User: A tryptophan lies among the hydrophobic side chains of this site, on a PD-(D/E)XK endonuclease-like domain-containing protein from Bacteroidota. How do swaps in a helical minibinder against it fare?

Target: MDKPNIFQIATKELSQDAFLTWMLKWAAPGQRENDPKLYECARQFVIMLLKESPDFQITSLDAGRQWNNVDVWAEINDDTLLIIEDKKYATEHGNQLDTYREMAQEWCLHPDRNKTWKLVCVYLKTGNEAAKDLAEIKKKHYDTIGRADLVKLFKRHTDV

Starting binder: MSKEERRKRRKELLEKAFRKAYRKLVDAFEEVIENEDLSEEEKREEIKKRFQEIKKEYEKVLKQ

In silico complex, binder last:
Amino acid sequence: MDKPNIFQIATKELSQDAFLTWMLKWAAPGQRENDPKLYECARQFVIMLLKESPDFQITSLDAGRQWNNVDVWAEINDDTLLIIEDKKYATEHGNQLDTYREMAQEWCLHPDRNKTWKLVCVYLKTGNEAAKDLAEIKKKHYDTIGRADLVKLFKRHTDV
Amino acid sequence: MSKEERRKRRKELLEKAFRKAYRKLVDAFEEVIENEDLSEEEKREEIKKRFQEIKKEYEKVLKQ
């Protein structure tokens, strides 16, 4: 299994989305052989995003960018779809987070899945959000996770 | 030096450069996130700018 290449993921610009996608790709089980430290960092990242226990087992993972305007996605264990968004504010339409969740839910329920997949929606907050805005995001069934929590995790593994 | 030895030394060079780039990406991410003087949009733009600089540095090593 080839190592995730952050610069192939970031064909134009190395954005936050490309970095997060690259980190998720390290959680694929075959990556443990390539870099056990990055694999463990990525596994902890998945556990944080899914709110799973520390002994959660990842049996398969595929991740990407820009699925139907969803910033970052991951298919995990053939039973879970994770989406990550970091833009709360609507265009003129005002419903971007709802639209993404609804499309993701439709995908999870689609007959091609062989079963109903679990959907986990994460909003990646900047820390600038008003409490009212965070409450609205949570009403849309997005878990909120802070970039500071990500930094703490990634720094524990910087000597990889 | 054998062909295999040259390949191994290049792999080690690239691994070191990658680890340095990773540390720089994480440090840049932390510094920008903790800067309370920046708006959400300014944080996104600053992250993008710093990540591009780190990418360019790493690409120089790839071309050696």
């Amino acid at each position: 299994m080839d190592k995730p290449n952050i610069f192939q993921i970031a064909t134009k610009e190395l954005s936050q989305d490309a970095f997060l996608t690259w980190m998720l790709k390290w959680a694929a089980p075959g990556q443990r052989e390539n870099d056990p430290k990055l694999y463990e960092c990525a596994r902890q990242f998945v556990i944080m995003l899914l709110k799973e226990s520390p002994d959660f087992q990842i049996t398969s993972l595929d991740a990407g960018r820009q699925w139907n305007n969803v910033d970052v996605w991951a298919e995990i264990n053939d039973d879970t779809l994770l989406i990550i968004e970091d833009k709360k504010y609507a265009t003129e339409h005002g419903n971007q987070l709802d639209t993404y969740r609804e499309m993701a839910q439709e995908w999870c329920l689609h007959p091609d899945r062989n079963k109903t997949w679990k959907l986990v929606c994460v909003y990646l907050k900047t820390g600038n959000e008003a409490a009212k805005d965070l409450a609205e995001i949570k009403k849309k069934h997005y878990d909120t996770i802070g970039r500071a929590d990500l930094v703490k995790l990634f720094k524990r593994h910087t000597d990889v | 030096m054998s062909k295999e030895e040259r390949r191994k030394r290049r792999k080690e060079l690239l691994e070191k450069a990658f680890r340095k780039a990773y540390r720089k990406l994480v440090d840049a991410f932390e510094e920008v996130i903790e800067n309370e003087d920046l708006s959400e949009e300014e944080k996104r733009e600053e992250i993008k700018k710093r990540f591009q600089e780190i990418k360019k540095e790493y690409e120089k090593v790839l071309k050696q």

Expert: Every structure and change in binding described here is computed, and none is measured. Each trial is compared with the parent, the best binder so far.

User: Take E40A with R44L, in the second helix. E40 touches target T126, and R44 forms a salt bridge with target D86.

Expert: Predicted stability is about unchanged, so the parent stays. A40 touches target T126 and N128, and L44 meets target K87. The bridge seems dispensable, unless new contacts compensate.

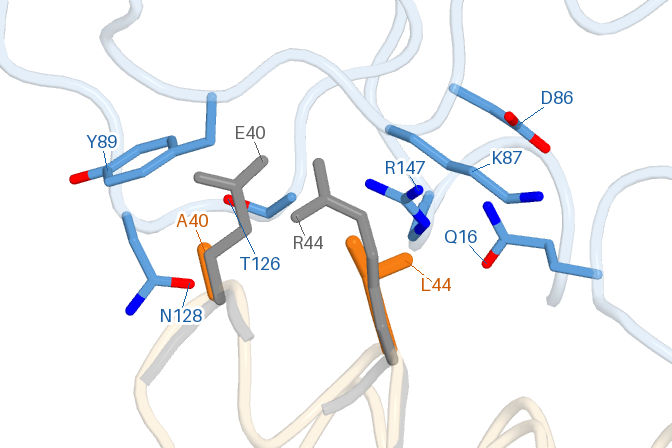
E40A and R44L near target D86, K87 and T126, with old side chains gray, new ones orange and target residues blue. Throughout, dashed lines are the polar contacts of just the one model drawn; a bond that most other predictions lack is treated as absent in the text.

User: And R19E, in the first helix? R19 rests on target V160.

Expert: It is predicted to destabilize the complex, and no reliable pose emerges. Target D35 and D159 may repel the new acid.

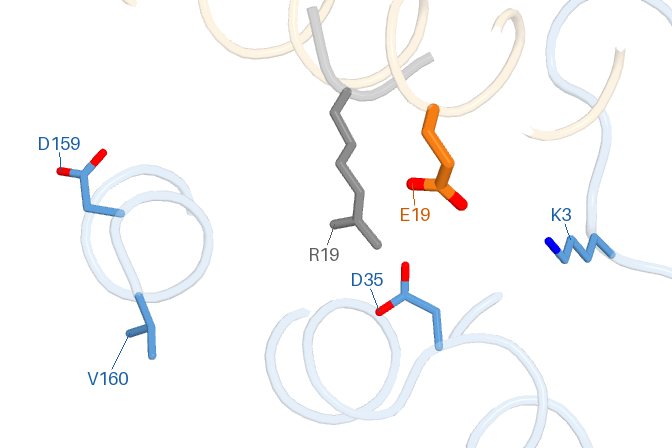
R19E near target D35, D159 and V160.

User: What about E15D with R44E? They pair with target K3 and D86, respectively.

Expert: Predicted stability hardly moves, and neither is kept. D15 retains the K3 bridge, while E44 only grazes target K87, again suggesting the D86 bridge is dispensable.

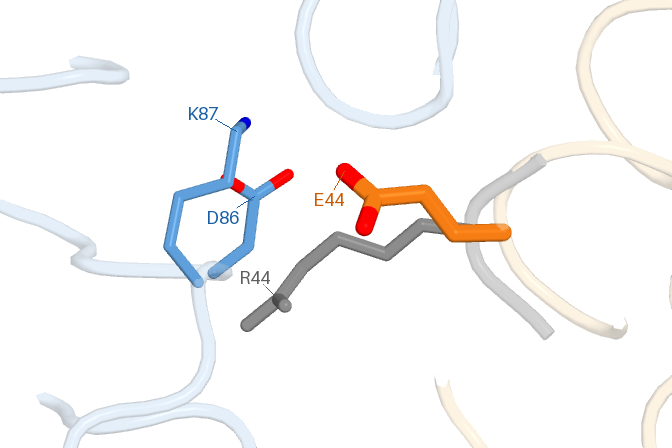
R44E near target D86 and K87.

User: R44H with K55R? Besides bridging to D86, R44 sits near the like-charged target R147. K55 lies against target F7.

Expert: Together they are predicted to stabilize the complex, and both enter the parent. H44 brushes target Q16 and D86, R55 stays on F7, and binder I47 gains Q16. Less charge repulsion might help, but the other replacements for R44 brought no gain, and neither swap is isolated.

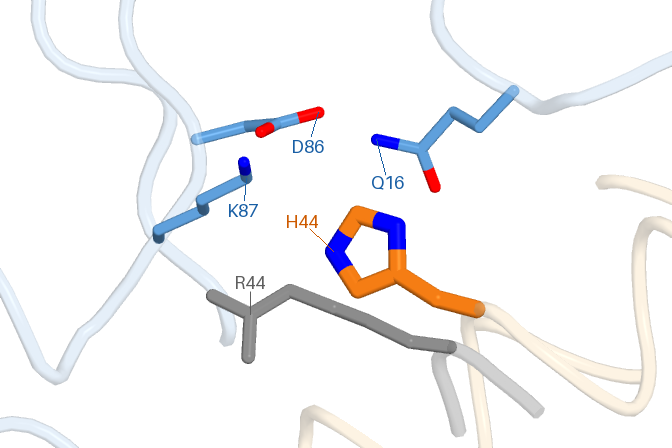
R44H near target Q16, D86 and K87.

User: F51H with L62K? F51 touches target L14, S15 and F19, and L62 touches target F7.

Expert: Strong destabilization is predicted, with no dependable pose. Both put polar groups against hydrophobic surface, so either could be responsible.

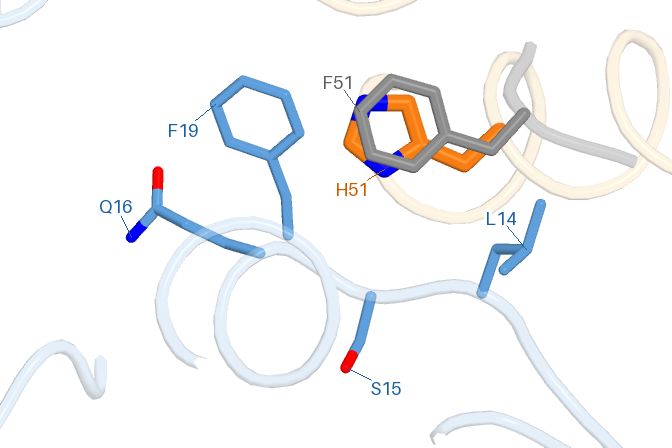
F51H near target L14, S15 and F19.

User: E34D shortens a residue with no steady target contact. What happens?

Expert: The complex is predicted to be greatly destabilized, and the pose is uncertain. Contacts don't explain this, though aspartate generally suits helices less well.

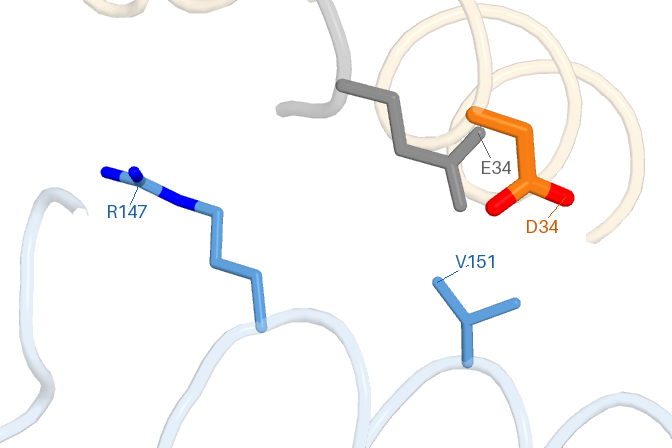
E34D near target R147 and V151.

User: K48E? K48 touches target S15 and forms a salt bridge with target E13.

Expert: This swap is predicted to destabilize the complex. The pose is unreliable, but attraction to E13 plausibly becomes repulsion.

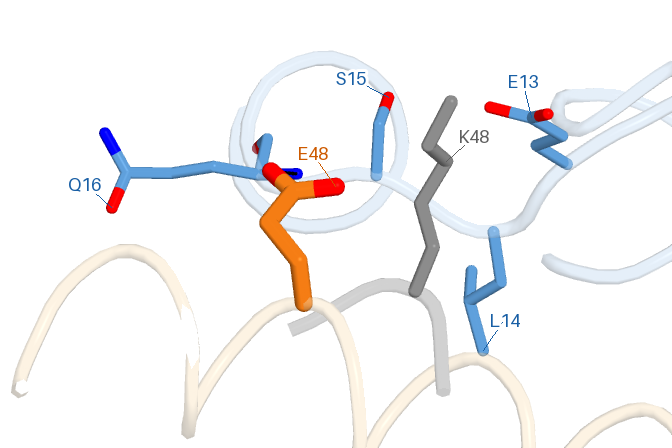
K48E near target E13 and S15.

User: I33E with F51A? I33 leans on target R147, and F51 covers target L14 and F19.

Expert: The prediction is a sharply destabilized complex, without a trustworthy pose. Losing hydrophobic bulk probably hurts, though the two effects can't be separated.

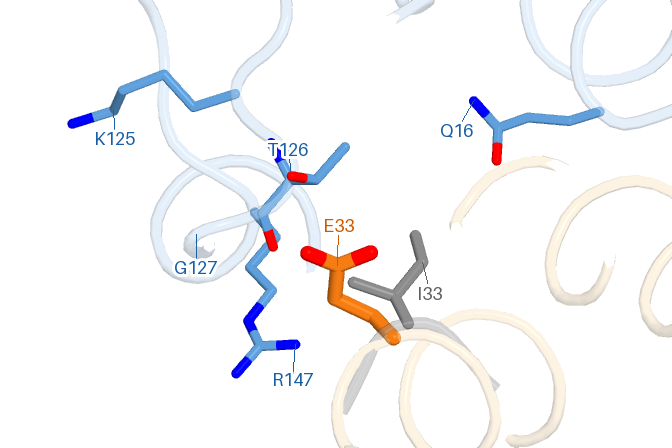
I33E, overlaid on the parent's pose, near target T126 and R147.

User: E30V? E30 touches target V151 and forms a salt bridge with target K155.

Expert: It is predicted to stabilize the complex greatly and joins the parent. V30 sits against target F154 and K155, and the pose shifts: binder F18, A21 and Y22 reach target N5, F7 and P4, while binder L25 leaves target F19. Valine probably suits this hydrophobic patch, though the rearrangement may contribute too.

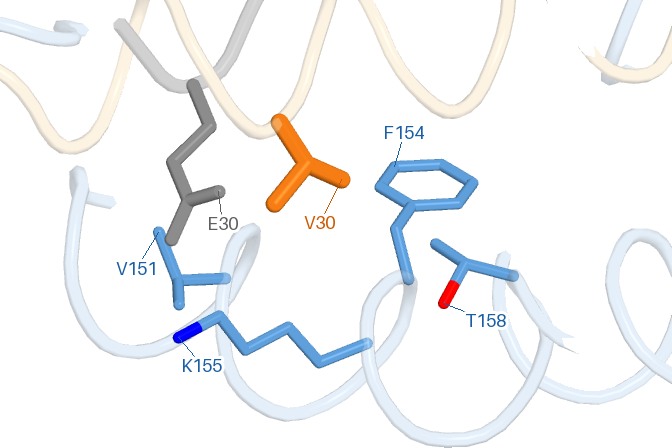
E30V near target V151, F154 and K155.

User: R23L with H44V? R23 touches target V160. H44 now contacts target Q16 and K88 and hydrogen-bonds to the K87 backbone.

Expert: The pair is predicted to destabilize the complex. L23 skims target H157, V44 has no steady contact, and binder E40 loses target K87, K125 and T126. Weaker hold on those loops may be the cause.

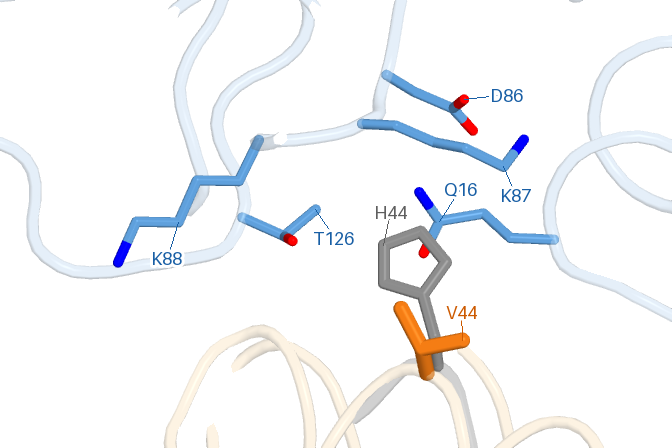
H44V near target Q16, K87 and K88.

User: A21P with E34Y? A21 touches target F7, while E34 now touches target V151 and pairs with K155.

Expert: A large destabilization is predicted. P21 leaves F7, and Y34 keeps V151 without the salt bridge. Proline may distort the helix, but the lost charge could also matter.

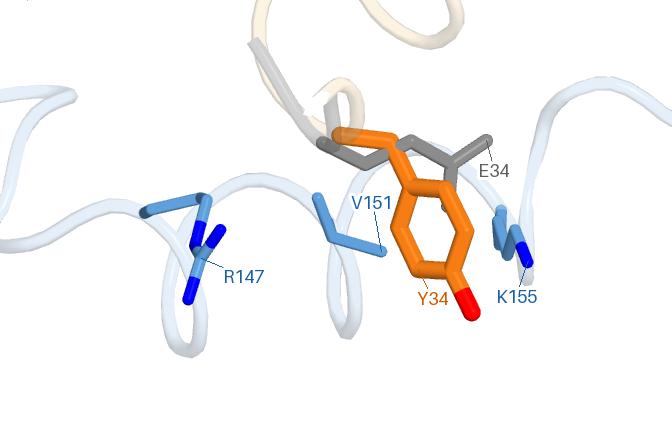
E34Y near target V151 and K155.

User: F51Y adds a hydroxyl to the ring contacting target L14 and F19. How does it fare?

Expert: It is predicted to destabilize the complex severely. Y51 leaves F19 for target F7, A10 and E13, keeping L14 and hydrogen-bonding to the A10 backbone. The hydroxyl seems to draw the ring from its hydrophobic seat.

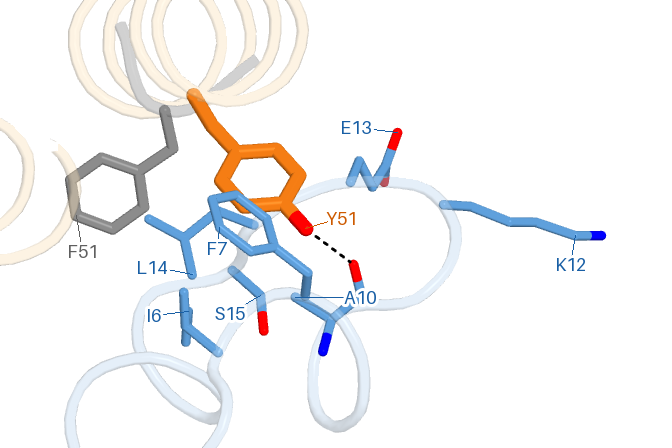
F51Y near target F7, A10, E13 and L14.

User: R23Q with E36D? R23 touches target V160, and E36, in the binder's loop, pairs with target R147.

Expert: Predicted stability stays level, and the parent stands. Q23 hydrogen-bonds to the backbone of target T158, and D36 keeps the bridge, so either acid appears to serve.

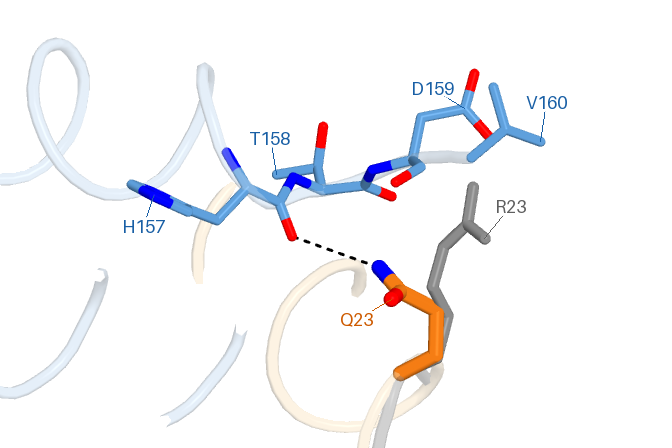
R23Q near target T158 and V160.

User: F18Y with L25Q? F18 lies on target K3 and N5, and L25 on target I6.

Expert: Destabilization is predicted. Y18 hydrogen-bonds to the backbone of target P4 but loses K3, and Q25 stays on I6. A polar amide may suit isoleucine poorly, though neither swap is isolated.

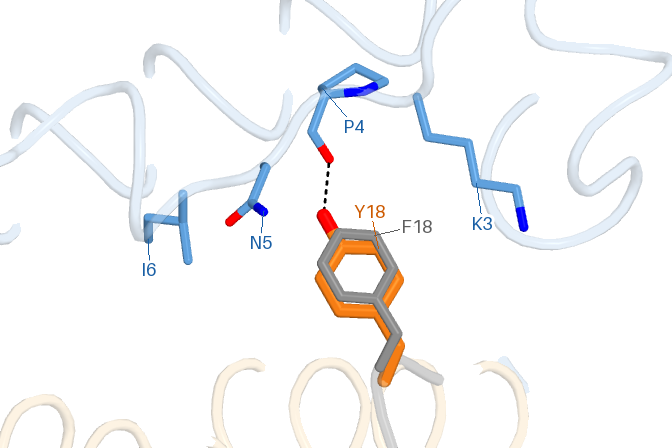
F18Y near target K3, P4 and N5.

User: E40Y? E40 now touches target K87, K88 and K125 and hydrogen-bonds to T126 and G127.

Expert: The complex is predicted to be destabilized. Y40 turns to the backbone of target D86, abandoning T126 and G127. Glutamate apparently fits this loop in the shifted pose; the tolerated alanine came before that shift.

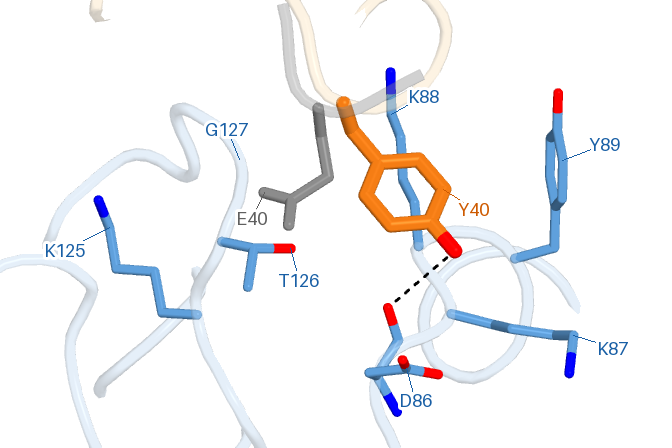
E40Y near target D86, T126 and G127.

User: Y22F with E40M? Binder Y22 contacts target W22, W26 and L38 and hydrogen-bonds to the P4 backbone. E40 holds target T126 and G127.

Expert: These are predicted to destabilize the complex. F22 keeps the packing without the hydrogen bond, and M40 retains only target K87 and K88. Losing the loop bonds is a likely cause, as with E40Y.

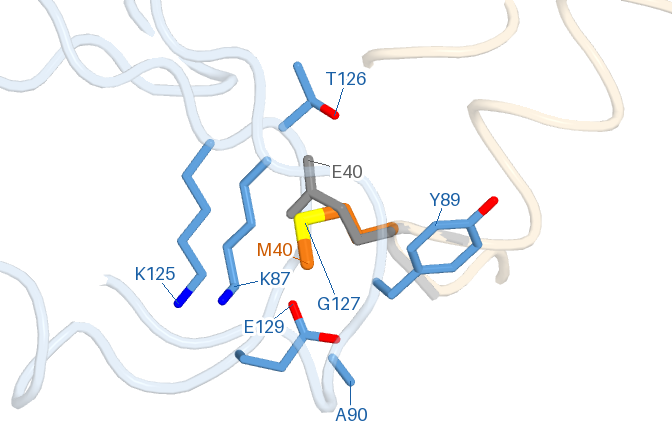
E40M near target K87, T126 and G127.

User: Y22S? It replaces that same ring against target W22, W26 and L38.

Expert: The swap is predicted to stabilize the complex and is kept. S22 touches only target W22, while binder L25 gains W22 and F51 gains target I6. Binder E15 loses its bridge to target K3. A smaller side chain may let its neighbors settle closer.

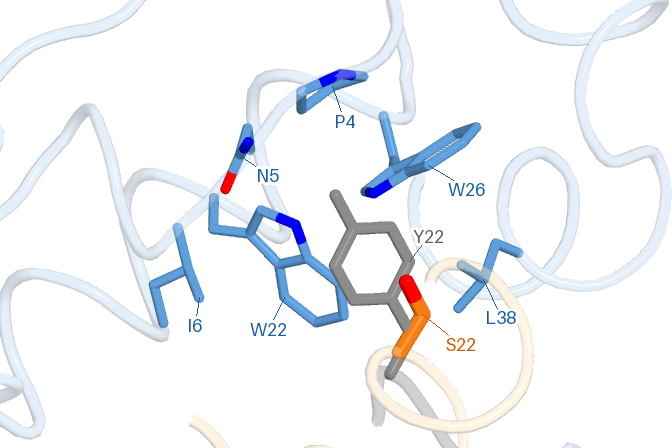
Y22S near target P4, W22, W26 and L38.

User: Which design is best overall, and what does this target want?

Expert: The best carries Y22S, E30V, R44H and K55R. It is predicted to form a far more stable complex than the start, with a confidently modelled interface.

Final binder: MSKEERRKRRKELLEKAFRKASRKLVDAFVEVIENEDLSEEEKHEEIKKRFQEIRKEYEKVLKQ

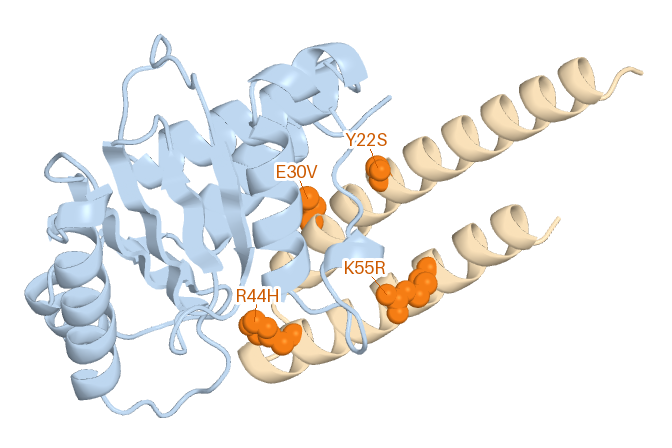
The final complex, with the target pale blue, the binder pale orange and side chains differing from the start as orange spheres.

The predictions favor a hydrophobic center: binder F51 against target I6, L14 and F19, and binder L25, V26, F29, V30 and I33 along the surface running from target I6 and W22 to L150 and F154. A small serine at binder position 22 is preferred to tyrosine.

Around that center, they favor binder E40 bonded to the target's T126 and G127 backbone, K48 facing target E13, E34 facing target K155, and an acid at 36 facing target R147. Binder H44 and R55 are favored as a pair.

They argue against polar or small replacements for binder F51, acids at 19 or 48, aspartate at 34, tyrosine at 40 and, less certainly, proline within the first helix.